# An antibody Fv against a bacterial pyridoxamine 5'-phosphate oxidase domain

This site, on a bacterial protein containing a pyridoxamine 5'-phosphate oxidase N-terminal domain, poses a problem of mixed chemistry. A helix presents leucines among charged side chains, and the loop that follows offers aromatic rings and backbone polar groups. An antibody must cover the nonpolar surface without leaving polar groups buried and unpaired.

Target sequence: MMNEQVKKILENNLWEAATVCSKGFPNVVPVGFKAVLDDGRLAIGDVFLKQTLENIEANHRIAISAFDPKTTEGYQIKGRADYVTDGPVVEKFKALAEELFHGACTTKGAVIITPEKIVVTTPGPDNKKILPLE

Starting Fv: VH: QVQLKQSDAELVKPGASVKISCKASGYTSNDIFIHWVKQKPEQGLDWIGYILNDLNMLKYNEKFKDKVTLTADKSSSTASMHLNSLTSEDSAVYFCKRFRDGQDYWGQGTTLTVSS VL: DILMTQSHKFMSTSVGDRVSITCKASQDVSNFFAWYQQKPGRSPKVLIYSASTRATGVPDRFTGSGSGTDFTLTISNVQSEDLTDYFCQQFTGLQPTFGVGTKLELK

Structure prediction before any mutation:
């Protein structure tokens, strides 16, 4: 289970998703179709992902950054990313797309992220601390 | 029959807080996905945000992010909107709504009046 | 924010006429666009979504057209119950926005 402070920041703020290509060139995109799953994994709904998916298919590496701009409380989550095209998470993102876009587009799949390291990015005495995975 | 029933009209003083509720009934699914919309007289609609509890997702329009807190209680099939630090600018009709399967479902609206 | 502009706040018509209500988006919204009807004291009701798709139960006399930035709701054979308010909406992503409305009145 993810720490409740981390979960709060991730649920209430936009994510920046960072991936790298096979040659090491970084890619960073803002992501709004996102969720913290009950088992502590993260999910990103695929509506318009392109380079991010290519990078994930090549090496399965991702970092997520999120912070509250008012307090500067923030976290970086590094982990393994896997792309799936069916299952309950994909169906929930499809339902979200229907509610938001009325069928004009849909979610093709989801990136499922298994956290491996959670780093405090909040300025101050806890900066760079590594949080336990619960 | 699918329905969204909202709580009754409120008359409150500036500086107070209020909770407006939206109860869903007649659904075959017990997931909660509810948009909230504000309407002032003779004006268009302002989208406030949505809540989807199955994915633990909240989304706010940035101009309401400090004014509004959205919650949902799956056991009662109720979504709620809490508005804080009320001013006369918050006087409006507030709607809950959802869109599913080519159909639009709206609550009846809750009139909020903030008066000295 | 994407501004949705309905150029006429009021439009006059007669029962049986054809009338067209227009809405312009400040940037390309593709077909992520809807029309709503609202009667006094009532909730809005979607008429058209995805620019041209009629919602369930909406009469054939309501037709949506357009894409990108310019959108039109056409009501053929106007009925007395159609003399009410109409709003446009875009829903391209992060924040939906609405027009201020056009009130259709008896000439």
């Amino acid at each position: 289970m993810m720490n409740e402070q981390v979960k709060k920041i991730l649920e209430n703020n936009l994510w920046e998703a960072a991936t790298v290509c096979s040659k090491g060139f970084p890619n960073v995109v803002p992501v709004g179709f996102k969720a913290v799953l009950d088992d502590g994994r993260l999910a990103i709904g695929d509506v318009f992902l392109k380079q991010t998916l290519e990078n994930i298919e090549a090496n399965h590496r991702i970092a997520i950054s999120a912070f509250d701009p008012k307090t500067t409380e923030g976290y970086q989550i590094k982990g393994r990313a896997d792309y799936v095209t069916d299952g309950p998470v994909v169906e929930k993102f499809k339902a979200l797309a229907e509610e938001l876009f009325h069928g004009a587009c849909t979610t093709k799949g989801a990136v499922i992220i298994t956290p491996e390291k959670i780093v405090v990015t909040t300025p101050g005495p806890d900066n760079k601390k590594i949080l336990p995975l619960e | 029959q699918v329905q969204l029933k909202q709580s009754d009209a409120e008359l409150v003083k500036p500086g107070a807080s209020v909770k407006i509720s939206c109860k869903a009934s007649g659904y075959t699914s017990n997931d909660i996905f509810i948009h909230w919309v504000k309407q002032k007289p003779e004006q268009g609609l302002d989208w406030i945000g949505y809540i989807l509890n199955d994915l633990n997702m909240l989304k706010y329009n940035e101009k309401f992010k400090d004014k509004v807190t959205l919650t949902a209680d799956k056991s009662s099939s109720t979504a709620s909107m809490h508005l804080n630090s009320l001013t006369s600018e918050d006087s409006a009709v507030y709607f809950c709504k959802r869109f599913r399967d080519g159909q639009d479902y709206w609550g009846q609206g809750t009139t909020l009046t903030v008066s000295s | 924010d994407i501004l949705m502009t309905q150029s006429h706040k009021f439009m006059s018509t007669s029962v049986g006429d054809r009338v067209s209500i227009t809405c312009k988006a400040s940037q390309d919204v593709s077909n992520f666009f809807a029309w709503y009807q609202q009667k006094p004291g009532r909730s809005p009701k979607v008429l058209i979504y995805s620019a041209s798709t009629r919602a369930t139960g909406v009469p054939d006399r309501f037709t949506g057209s357009g894409s990108g930035t310019d959108f039109t709701l056409t009501i053929s054979n106007v009925q007395s119950e159609d003399l009410t308010d109409y709003f446009c909406q875009q829903f391209t992503g992060l924040q939906p926005t609405f027009g201020v409305g056009t009130k259709l009145e008896l000439k």

All structures and changes in binding here are computed by a model that assesses predicted interfaces; none is measured. Numbering is sequential along each chain, not an antibody scheme. Antibody residues are marked heavy-chain or light-chain, and unmarked residues are the target's. Each trial modifies the incumbent, the best design so far, and is compared with it.

Trial 1. Heavy-chain F33K+F99I is combined with light-chain F32L+Y49L. Heavy-chain Phe33 lies against Leu96 and Glu99, while heavy-chain Phe99 touches His102 and bonds through its backbone to Glu99. Light-chain Phe32 covers Phe101, Ala104 and Cys105, and light-chain Tyr49 meets His102. The modelled interface deteriorates, so the starting design stays. Contact with His102 survives, but the lysine leaves Leu96, the backbone bond disappears and light-chain Leu32 hardly reaches its patch. Lost aromatic coverage is a likely cause, though no one replacement can be blamed.

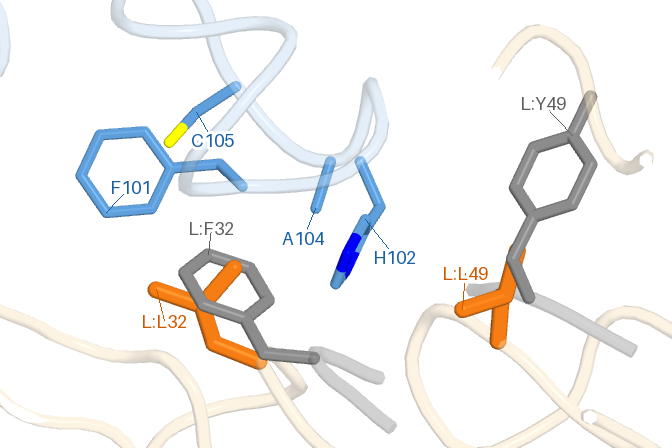
Light-chain F32L+Y49L near Phe101, His102, Ala104 and Cys105, with old side chains in gray, new ones in orange and target residues in blue. Each close-up shows one of several predicted models, with close polar atoms joined by dashes; the text counts only contacts that most of the models share.

Trial 2. Heavy-chain L52Y replaces a CDR-H2 leucine resting on Leu96. The design is far more likely to bind, by the model, and becomes the incumbent. Tyrosine keeps the Leu96 contact and adds a hydrogen bond to the backbone of Lys92. It probably suits this helix because its ring covers nonpolar surface while its hydroxyl reaches a polar partner.

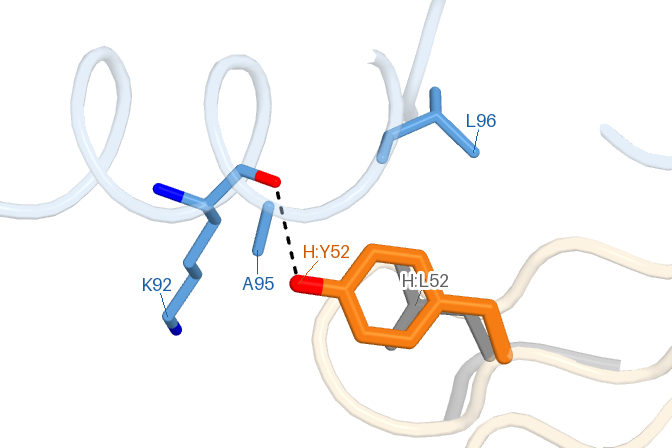
Heavy-chain L52Y beside Lys92, Ala95 and Leu96.

Trial 3. Heavy-chain F33K+H35S+Y52L+L55M alters the contacts with Leu96 and Glu99 at positions 33 and 35, reverses the last replacement, and exchanges a leucine that touches Ala35, Lys92 and Phe93. The set is predicted to be strongly deleterious. Serine hydrogen-bonds to Glu99, but lysine touches only Ala95, methionine misses Ala35 and the restored leucine scarcely meets the helix. Giving up the tyrosine plausibly explains much of the loss.

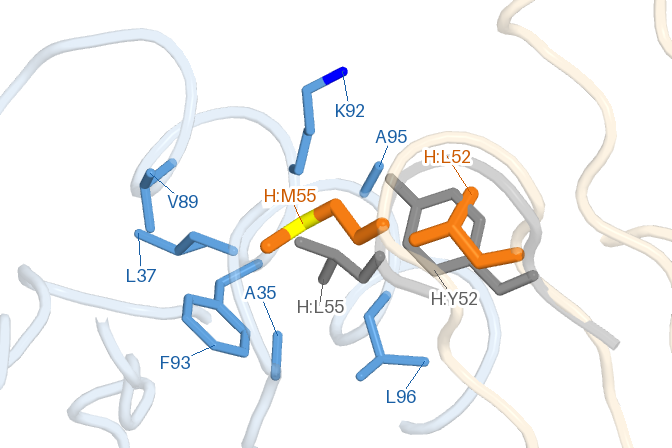
Heavy-chain L55M+Y52L with Ala35, Lys92, Phe93 and Leu96.

Trial 4. Heavy-chain G102K adds a side chain to a CDR-H3 glycine that grazes Glu98. The replacement is predicted to be neutral and is not kept. The new residue bonds to Glu98 through the backbone but forms no salt bridge, so its charge apparently contributes little.

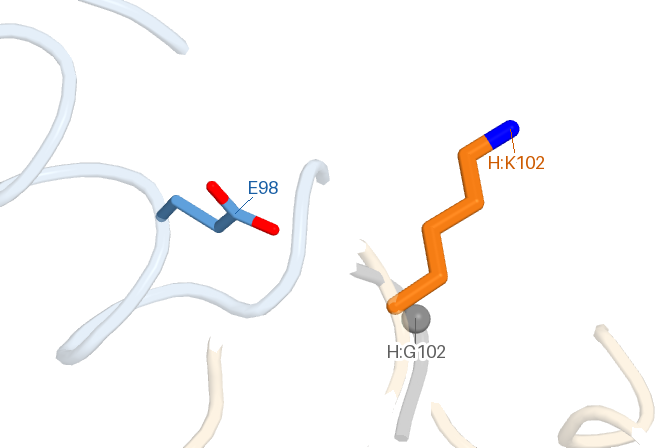
Heavy-chain G102K next to Glu98.

Trial 5. Heavy-chain L55V shortens the leucine against Ala35, Lys92 and Phe93, and light-chain S50T replaces a serine bonded to the His102 backbone. By the model, the pair is less likely to bind. Valine falls short of Phe93, and threonine touches His102 and Ala104 without the hydrogen bond. Heavy-chain Tyr52 also loses its bond to Lys92. Together these losses seem to outweigh a new salt bridge between heavy-chain Asp54 and Lys92.

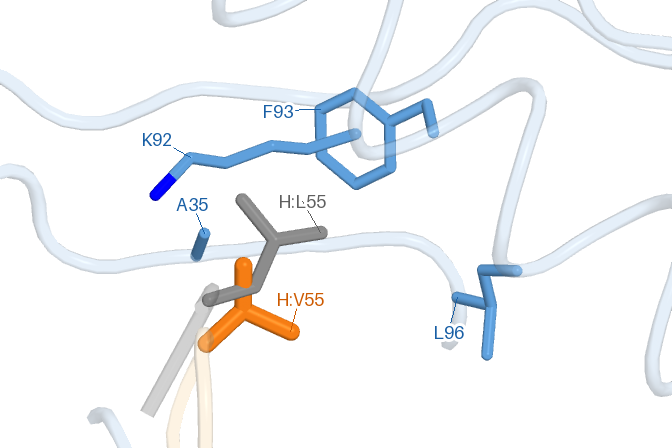
Heavy-chain L55V facing Ala35, Lys92, Phe93 and Leu96.

Trial 6. Heavy-chain D54E accompanies light-chain F91L+T92A+L94R. The aspartate lies against Lys92. In CDR-L3, the phenylalanine contacts Phe101 and His102, the threonine brushes Phe101, and the leucine has no steady partner. The modelled interface improves, and all four replacements are carried forward. The longer glutamate forms a salt bridge with Lys92, which may account for the gain, although it is not tested alone. Light-chain Leu91 retains only His102, and neither the alanine nor the arginine engages the target steadily.

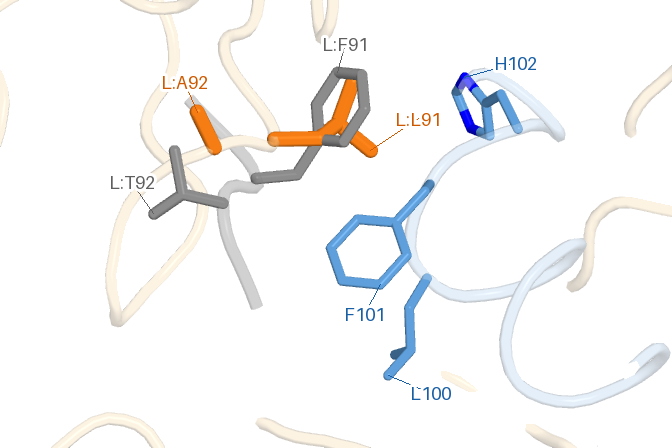
Light-chain F91L+T92A near Leu100, Phe101 and His102.

Trial 7. Heavy-chain H35K replaces a histidine bonded to the Glu99 backbone, and light-chain L91T replaces the leucine against His102. The combination is predicted to be deleterious. Lysine preserves the bond and adds a salt bridge to Glu99, whereas threonine loses His102. The lost packing, or the cost of shielding a charge from water, may exceed what the ion pair returns.

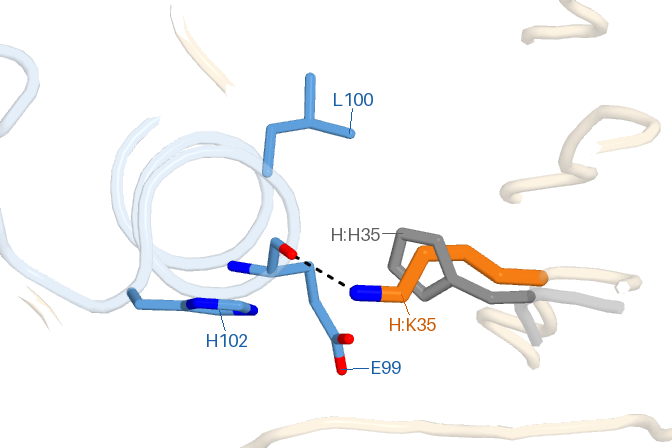
Heavy-chain H35K with Glu99, Leu100 and His102.

Trial 8. Heavy-chain F33N+Y52K+D101E is joined by light-chain N31G. The two rings cover Lys92, Leu96, Glu99 and Leu100 between them, the aspartate makes a backbone bond to Glu98, and the asparagine skims Ala104. The modelled interface deteriorates sharply. Contacts change little at the last two positions, but heavy-chain Asn33 abandons both leucines and heavy-chain Lys52 lacks the bond to Lys92. Polar side chains appear to be poor substitutes for rings on this helical face.

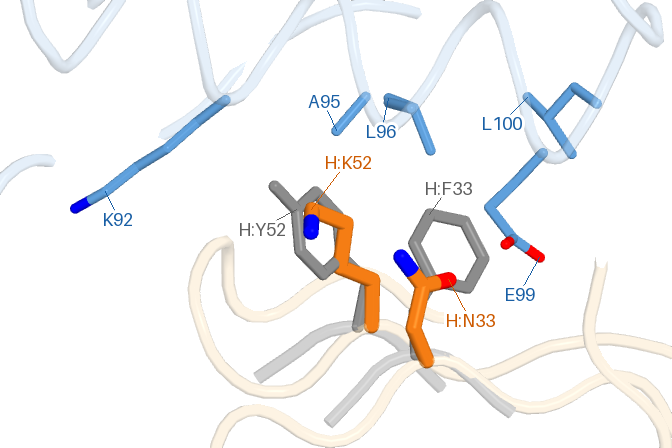
Heavy-chain Y52K+F33N along Lys92, Leu96, Glu99 and Leu100.

Trial 9. Light-chain Y49F removes the hydroxyl from a framework tyrosine beside His102. Predicted binding is essentially unchanged, and the incumbent stands. Phenylalanine makes the same contact, suggesting that the hydroxyl is dispensable.

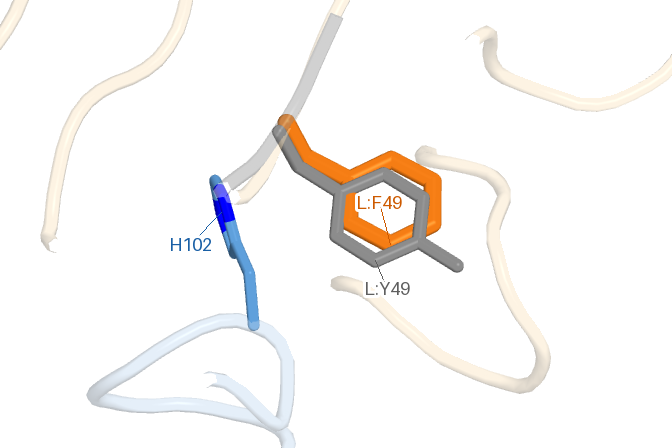
Light-chain Y49F beside His102.

Trial 10. Heavy-chain N56Q lengthens an asparagine that is now only loosely in touch with Glu11, Val36 and Asp38. The model finds the design about as likely to bind, so asparagine stays. Glutamine merely brushes Glu11; neither amide seems to carry much of the interface.

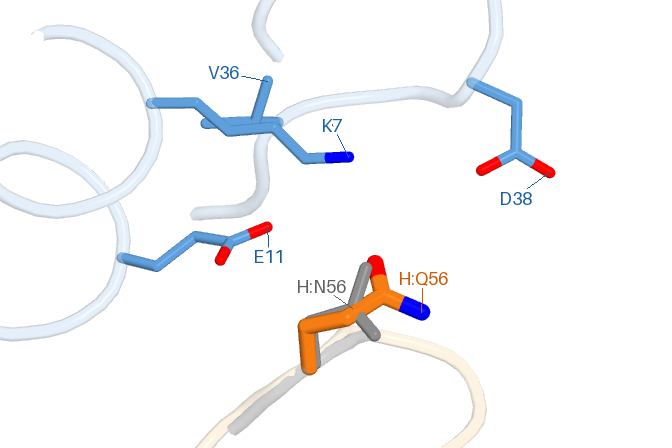
Heavy-chain N56Q near Glu11, Val36 and Asp38.

Trial 11. Heavy-chain R100L exchanges an arginine that, in this incumbent, just reaches Glu98. This is predicted to be neutral and is not adopted. Leucine finds no steady partner, and heavy-chain Asp101 no longer sits close to the like charge of Glu98. The small effect fits a position with little contact to lose.

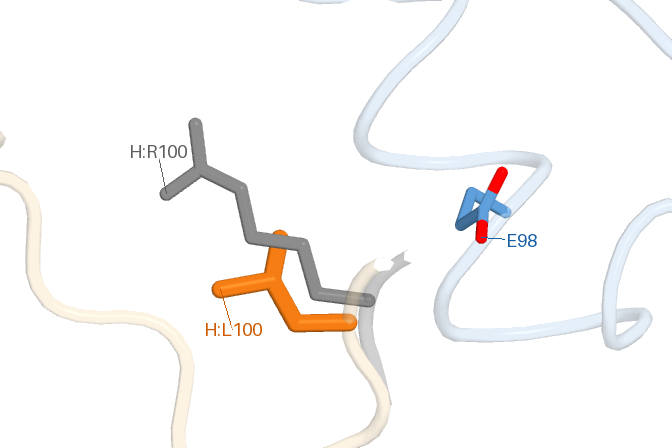
Heavy-chain R100L near Glu98.

Trial 12. Heavy-chain Y50F and light-chain Y49T replace two tyrosines, the first against Leu96 and Leu100, the second against His102. The pair is predicted to be beneficial and gives a new incumbent. Both new residues keep those contacts. Nearby, heavy-chain His35 gains a hydrogen bond and heavy-chain Arg100 a salt bridge to Glu99, while heavy-chain Gly102 gains a backbone bond to Glu98. Removing a hydroxyl beside the leucines may let the helix settle better, but the two replacements cannot be separated.

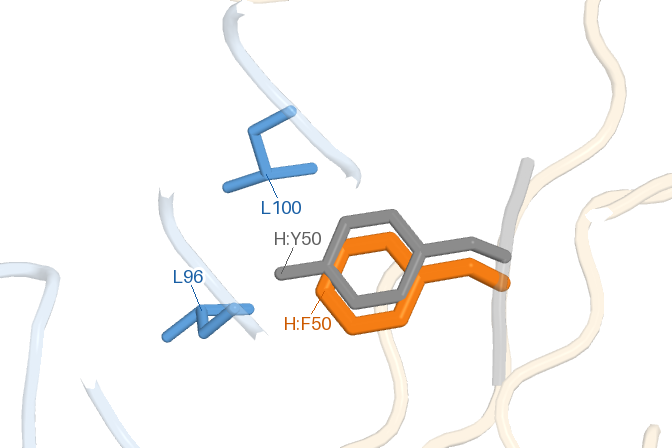
Heavy-chain Y50F against Leu96 and Leu100.

Trial 13. Heavy-chain Y52W+L55W+R98L+D101E replaces the tyrosine bonded to Lys92, the leucine against Ala35, Lys92 and Phe93, an arginine paired with Glu99, and the aspartate at Glu98. The result is less likely to bind, by the model. Heavy-chain Trp55 extends to Leu37 and Val89, but the tyrosine's hydrogen bond, the arginine's salt bridge and backbone bonds to Glu98 vanish. Extra bulk apparently cannot repay those polar losses.

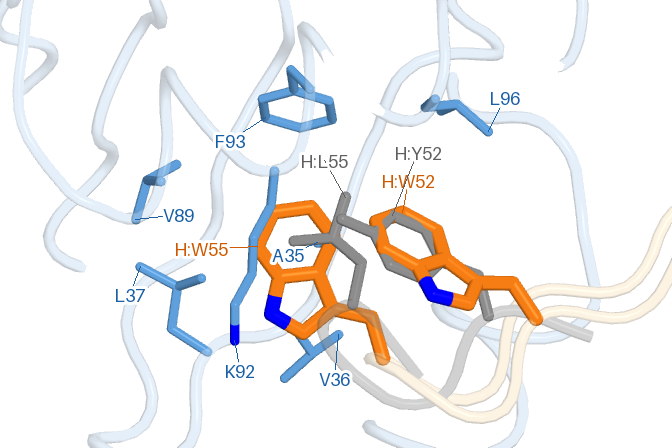
Heavy-chain L55W+Y52W among Ala35, Leu37, Val89, Lys92, Phe93 and Leu96.

Trial 14. Heavy-chain L55F changes the same leucine, and light-chain S50A trims a serine now resting on Ala104. The modelled interface neither improves nor deteriorates appreciably, and the incumbent remains. Both new residues keep their predecessors' partners. Heavy-chain Asn56 gains a hydrogen bond to Glu11 while bonds to Glu98 and Glu99 are lost elsewhere, so the effects may cancel.

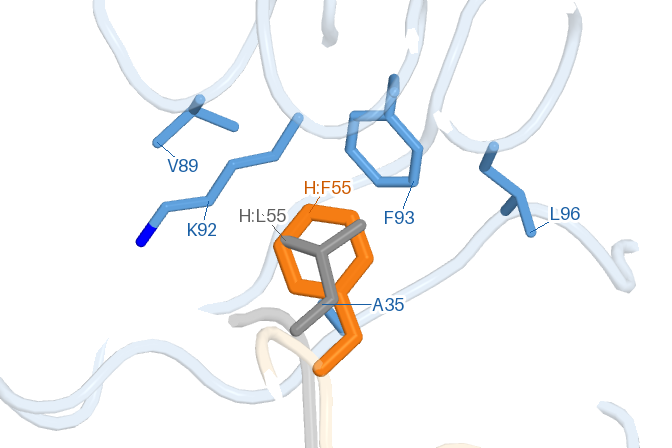
Heavy-chain L55F with Ala35, Lys92 and Phe93.

The best design is that of trial 12, carrying heavy-chain Y50F+L52Y+D54E and light-chain Y49T+F91L+T92A+L94R. Its interface is confidently predicted, and by the model it is far more likely to bind than the starting Fv.

Final Fv: VH: QVQLKQSDAELVKPGASVKISCKASGYTSNDIFIHWVKQKPEQGLDWIGFIYNELNMLKYNEKFKDKVTLTADKSSSTASMHLNSLTSEDSAVYFCKRFRDGQDYWGQGTTLTVSS VL: DILMTQSHKFMSTSVGDRVSITCKASQDVSNFFAWYQQKPGRSPKVLITSASTRATGVPDRFTGSGSGTDFTLTISNVQSEDLTDYFCQQLAGRQPTFGVGTKLELK

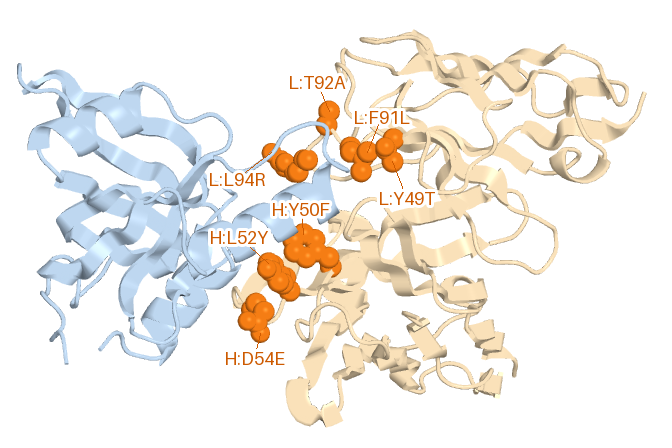
The final complex, with the target in pale blue, the Fv in pale orange and side chains that differ from the start as orange spheres.

The predictions favor aromatic cover for the nonpolar face of the helix, from heavy-chain Phe33 and Phe50 around Leu96 and Leu100. The best-supported preference is heavy-chain Tyr52, which both touches Leu96 and bonds to the Lys92 backbone. Heavy-chain position 55 suits a hydrophobic residue that spans Ala35 and Phe93, such as leucine or phenylalanine.

The helix's charges are met by heavy-chain Glu54 at Lys92 and by heavy-chain His35 and Arg98 at Glu99, with CDR-H3 adding backbone bonds. On the adjoining loop, the favored design keeps light-chain Phe32 over Phe101, Ala104 and Cys105, and light-chain Leu91 against His102, while light-chain position 49 needs no ring.

On evidence mostly from combined replacements, the predictions argue against polar substitutes for heavy-chain Phe33, losing the hydrogen bond of heavy-chain Tyr52, and trading established contacts for added charge or bulk.